# Side-chain swaps in a nanobody against an SH3 domain-containing protein

The surface this nanobody covers is a set of strands and loops rich in aromatic side chains, with several glutamates and an arginine alongside them. It belongs to an SH3 domain-containing protein from Pseudomonadota.

Target sequence: MHYEVIQRHRSEYPAPITFSRGAPLFVGERYEGAEGWEDWYFCSTPGQREGWVPAQVFNMTAPGAGVAMEDYTARELDVEVGERLEGGRELGGWLWCSRTGGEAGWVPLDCLQEVSA

Starting nanobody: EVQLVESGGGLVQPGGSLRLSCAASGFTISLHVMSWVRQAPGKGLEWIGRIGLTGSTDYNPSLKSLVTISRDNSKNTLYLQMNSLRAEDTATYYCAKIKVTRIGPGEAVDIFDYWGQGTTVTVSS

At the start, the binder's CDR1 lies against target Gly28 and Glu29, while CDR2 meets Phe26, Arg49 and Glu50. CDR3 spreads over the target's aromatics, including Trp40, Phe42, Trp52, Trp94 and Trp106. Numbering runs sequentially along each chain and follows no antibody scheme.

Structures and outcomes alike are computed rather than measured, with each effect drawn from comparing predicted interfaces. Each candidate makes one swap in the baseline, meaning the best binder so far.

## 1. Gly106→Arg

With Gly106→Arg in place, the target is predicted to be engaged worse than by the baseline. This CDR3 glycine only grazes target Tyr13, Ala74, Glu76 and Trp94. The arginine variant cannot be placed reliably, so crowding by the long side chain is just a guess. Glycine stays.

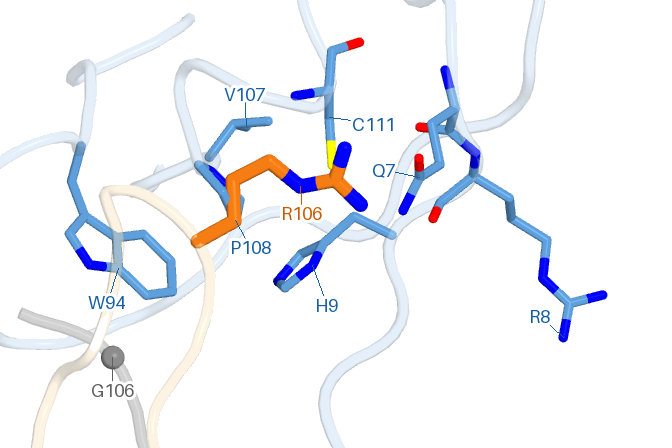
Gly106→Arg laid onto the earlier pose near target Arg8, His9 and Trp94, with the old side chain gray, the new one orange and target residues blue. Here and below, any dashes link polar atoms that lie close in one sampled model; the text follows the consensus of the predictions, so the two can differ.

## 2. Gly52→Val

The predicted affinity of the Gly52→Val variant comes out behind the baseline. Gly52, in CDR2, brushes target Glu50. A branched side chain may not fit there, but no dependable pose emerges to check this, and the swap is dropped.

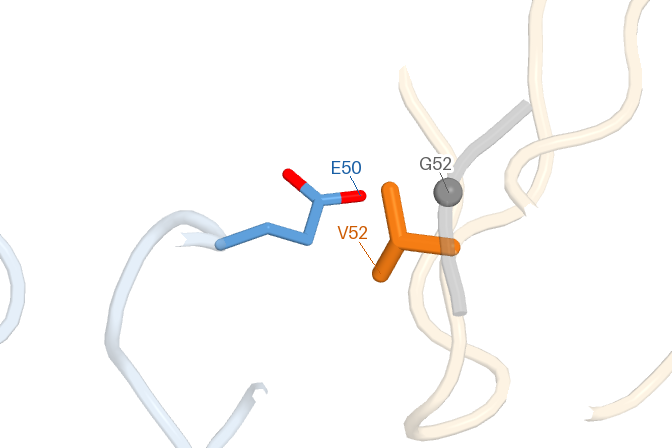
Gly52→Val beside target Glu50.

## 3. Leu31→Val

Here's the takeaway for Leu31→Val: predicted binding deteriorates. In CDR1, Leu31 rests on target Gly28 and shares a backbone hydrogen bond with Glu29. Valine is shorter and branches nearer the backbone, which might disturb that pairing, though the variant's placement is uncertain. Leucine remains.

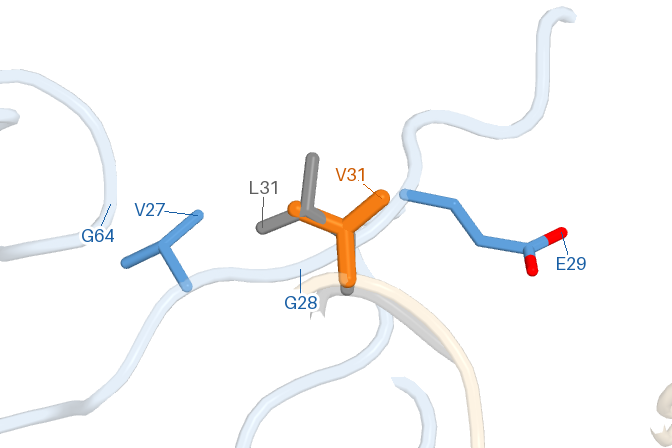
Leu31→Val with target Val27, Gly28, Glu29 and Gly64.

## 4. Leu31→Ser

Given Leu31→Ser, modelled binding drops. Small, polar serine probably cannot replace leucine's contact with target Gly28, but again there is no trustworthy pose to inspect. The starting design is still the baseline.

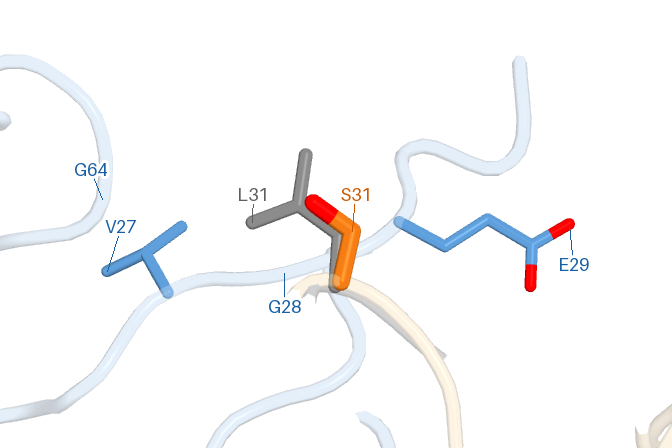
Leu31→Ser near target Gly28 and Glu29.

## 5. Thr54→Asp

With Thr54→Asp, the binder is predicted to engage the target better than the baseline does. Both side chains lie against target Phe26, while neighbouring CDR2 residue Leu53 trades its contact with target Ser44 for one with Phe26. That hydrophobic pairing may outweigh the cost of bringing aspartate near the like-charged target Glu50. Asp54 is carried forward.

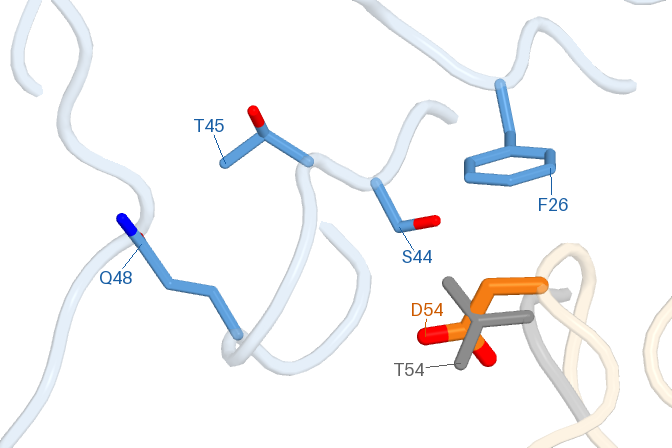
Thr54→Asp with target Phe26, Ser44, Thr45 and Gln48.

## 6. Val100→Ala

Set against the baseline, Val100→Ala comes out ahead in computed affinity. This CDR3 position touches target Phe42 and Trp52 before and after, so the contacts alone don't explain the gain. Perhaps a lone methyl group lets the loop settle more comfortably against the rings. Ala100 joins Asp54 in the baseline.

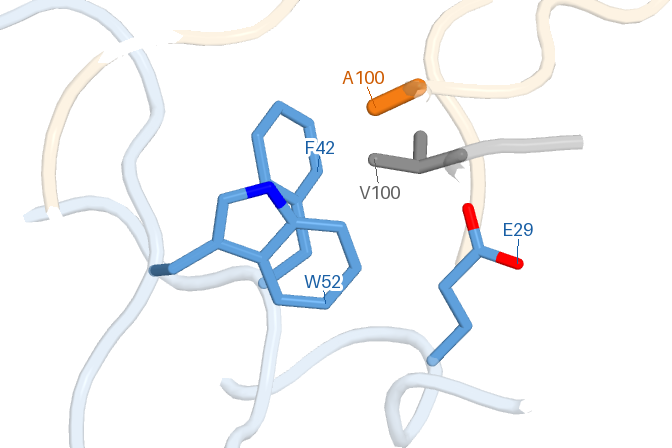
Val100→Ala with target Glu29, Phe42 and Trp52.

## 7. Leu31→Gly

The takeaway for Leu31→Gly is that expected binding deteriorates. Leucine's packing against target Gly28 gives way to glancing contact with Gly28 and Glu29. Binder Leu53 picks up target Phe42, apparently too little to make up for the missing side chain. Leu31 is kept.

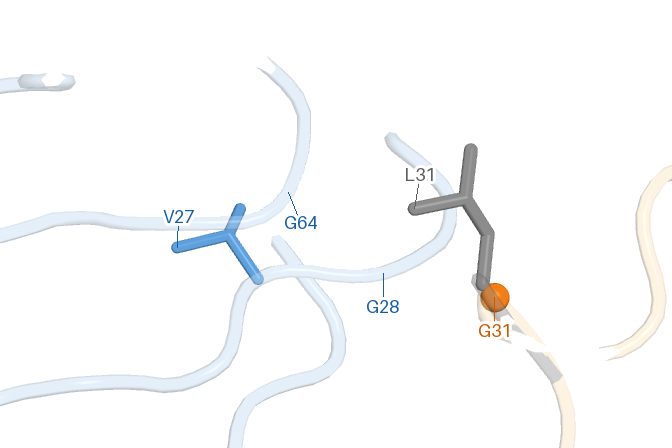
Leu31→Gly near target Val27, Gly28 and Gly64.

## 8. Arg102→Gly

Predicted binding, given Arg102→Gly, drops sharply. In the baseline, this CDR3 arginine lies against target Tyr31, Trp37 and Trp52, rings that suit its long chain and flat, cationic tip. Losing that packing and loosening the loop are plausible causes, although the glycine variant has no reliable pose. Arginine stays.

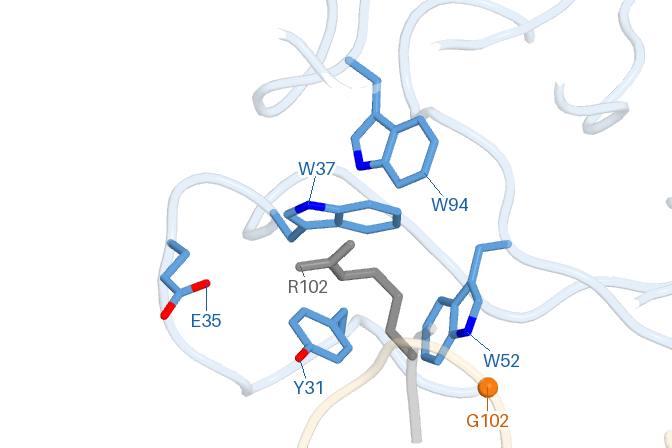
Arg102→Gly laid onto the earlier pose, with target Tyr31, Trp37 and Trp52.

## 9. Gly106→Tyr

With Gly106→Tyr in place, modelled engagement is worse than the baseline's. Gly106 at this stage makes a backbone-to-backbone hydrogen bond with target Ala74. Tyrosine loses it and leans on target Trp94 instead, seemingly a poor exchange. The baseline stands.

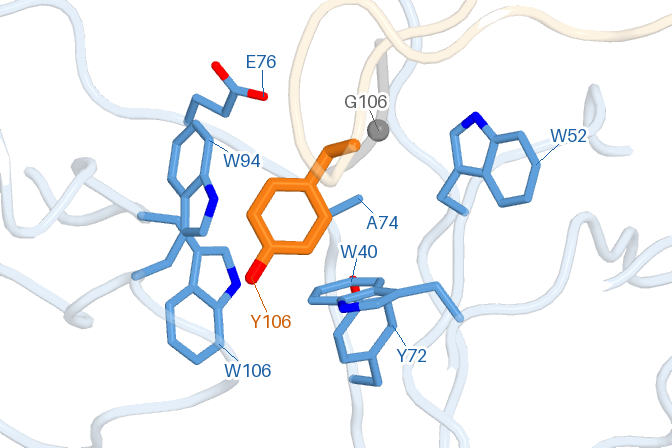
Gly106→Tyr with target Ala74, Trp94 and Trp106.

## 10. Val33→Lys

The computed affinity of the Val33→Lys variant falls far behind the baseline. Val33, in CDR1, sits against target Glu50, so a salt bridge looks possible on paper, yet no convincing complex emerges. The site may need a compact, nonpolar side chain more than a complementary charge. Valine is retained.

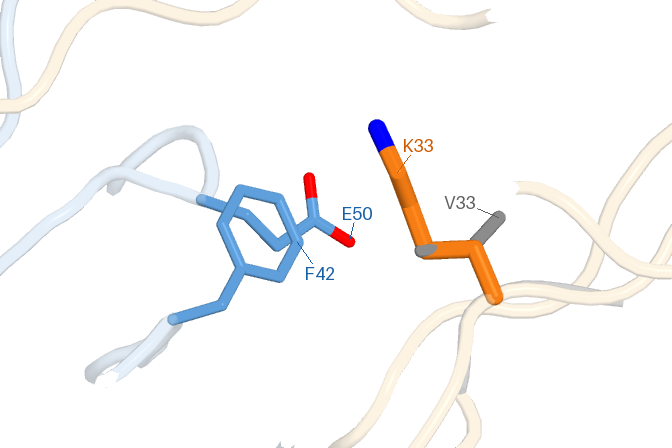
Val33→Lys beside target Phe42 and Glu50.

## 11. Ala100→Leu

Here's the takeaway for Ala100→Leu: modelled binding weakens. Leucine keeps alanine's contacts with target Phe42 and Trp52. Binder Val33 and Leu53 also reach Phe42, and Arg102 gains a salt bridge to target Glu76, so the contacts don't account for the loss. Alanine stays, and its advantage over both valine and leucine suggests that space is tight.

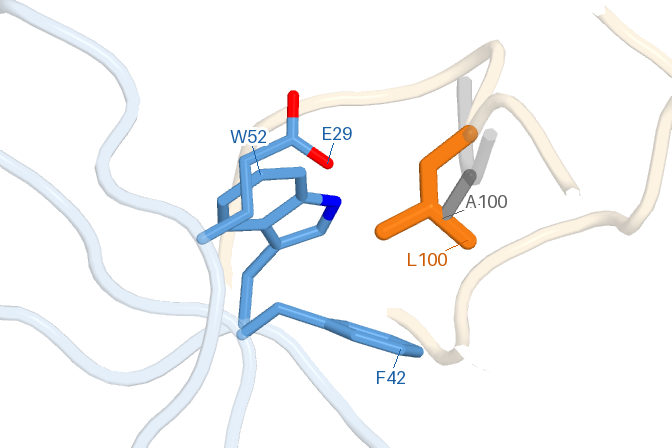
Ala100→Leu with target Glu29, Phe42 and Trp52.

## 12. Gly106→Phe

Given Gly106→Phe, binding is expected to drop. The ring meets target Trp40, Ala74, Trp94 and Trp106, but the backbone hydrogen bond to Ala74 disappears, and binder Pro105 loses its hold on Ala74 and Trp106. Phenylalanine seems to compete with its neighbour for the same surface, and it is not kept.

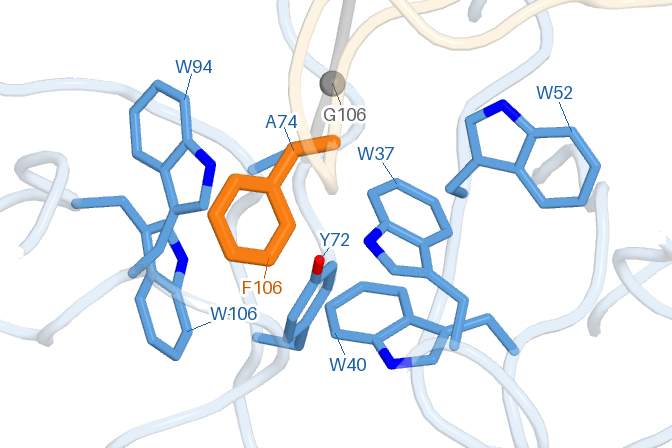
Gly106→Phe among target Trp40, Ala74, Trp94 and Trp106.

## 13. Pro105→Met

With Pro105→Met in place, the target is predicted to be engaged far better than by the baseline. Methionine keeps this CDR3 proline's contacts with target Trp40, Ala74, Glu76, Trp94 and Trp106, and adds Tyr72. Its backbone hydrogen-bonds to Glu76 instead of Trp52, which now bonds to the backbone of binder Thr101.

Elsewhere, binder Val33 moves from target Glu50 to Phe42, which Leu53 also reaches. A flexible, sulfur-containing side chain suits an aromatic pocket, and removing proline's constraint may also let the loop reseat. Met105 is carried forward.

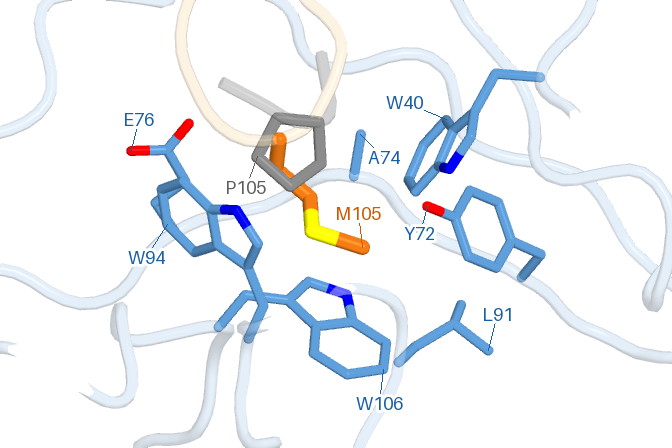
Pro105→Met among target Trp40, Tyr72, Trp94 and Trp106.

## 14. Arg102→Lys

The predicted affinity of the Arg102→Lys variant comes out about even with the baseline. Both residues lie against target Tyr31, Trp40 and Trp52, suggesting that either long, cationic side chain will serve. The baseline keeps arginine.

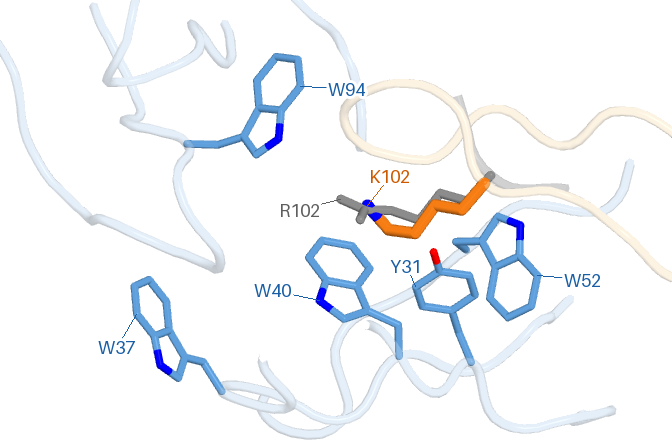
Arg102→Lys with target Tyr31, Trp40 and Trp52.

## 15. Leu31→Thr

For Leu31→Thr, the takeaway is that computed binding holds roughly steady. Threonine preserves the packing against target Gly28, and binder His32 gains a hydrogen bond to Glu29. Similarly shaped valine fared worse, so the hydroxyl or the since-altered baseline may make the difference. Leucine stays.

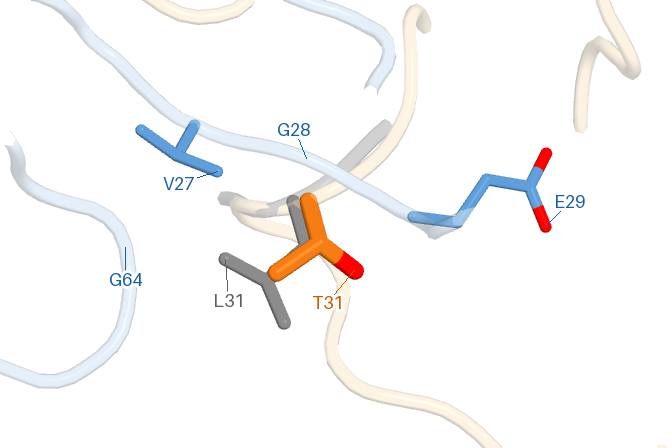
Leu31→Thr near target Gly28 and Glu29.

## 16. Gly106→Trp

Modelled binding, given Gly106→Trp, drops steeply. Glycine's backbone now hydrogen-bonds to target Tyr13 and Trp52. Tryptophan keeps the Trp52 bond and contacts target Trp40, Tyr72, Ala74 and Trp106, but loses the bond to Tyr13.

Binder Arg102 also leaves target Trp40, Val33 slips from Phe42 back to Glu50, and Ala100 gains a backbone hydrogen bond to Glu29. The bulky ring appears to disturb the wider interface, so glycine remains.

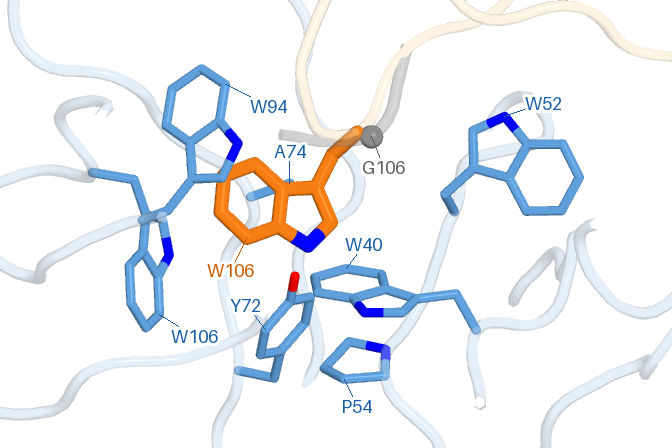
Gly106→Trp among target Trp40, Trp52, Tyr72 and Trp106.

## 17. His32→Tyr

With His32→Tyr, the target is predicted to be engaged about as well as by the baseline. Either ring at this CDR1 position rests on target Glu29, and binder Leu53 loses its contact with Gly28 at no evident cost. Histidine is kept.

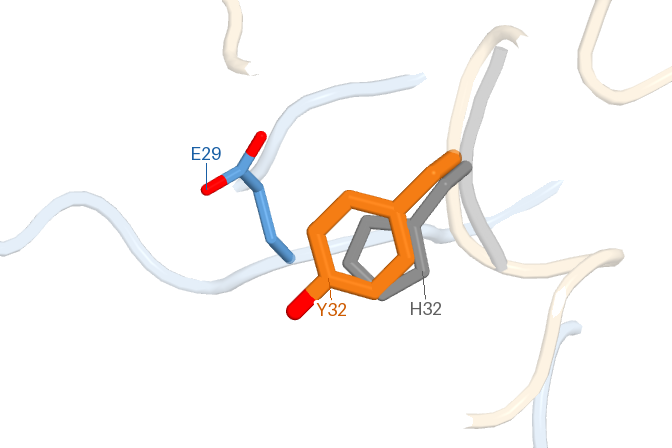
His32→Tyr beside target Glu29.

## The resulting design

The best design overall carries Thr54→Asp, Val100→Ala and Pro105→Met. It is predicted to bind far better than the start, with moderate confidence in the modelled interface.

Final sequence: EVQLVESGGGLVQPGGSLRLSCAASGFTISLHVMSWVRQAPGKGLEWIGRIGLDGSTDYNPSLKSLVTISRDNSKNTLYLQMNSLRAEDTATYYCAKIKATRIGMGEAVDIFDYWGQGTTVTVSS

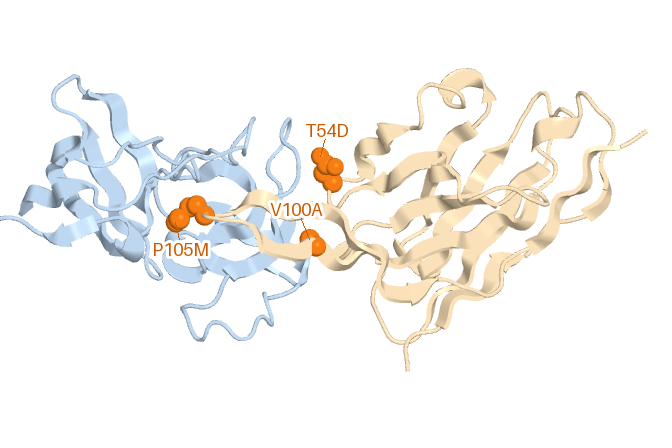
The whole final complex, with the target pale blue, the binder pale orange, and binder Asp54, Ala100 and Met105 as orange spheres.

## What this target wants from a binder

The predictions favor a CDR3 that fits closely against the target's aromatics. That means methionine at binder position 105 among the tryptophans and Tyr72, arginine or lysine at 102 against Tyr31, Trp40 and Trp52, and small alanine at 100 against Phe42 and Trp52. Position 106 contributes through its backbone and does best as glycine, though only large replacements were tried.

In CDR2, they favor aspartate over threonine at 54 and glycine over valine at 52. Binder Leu53 packs broadly, while Arg50 and Asp58 form salt bridges with target Glu50 and Arg49 respectively, but none of these was varied. In CDR1, leucine or threonine serves at 31, histidine or tyrosine at 32, and valine at 33.

The predictions argue against bulk at 100 or 106, lysine at 33, glycine at 102, and glycine, serine or valine at 31. They also caution against judging a swap by the contacts it adds: aromatic rings at 106 all find aromatic partners on the target, yet all lower predicted binding.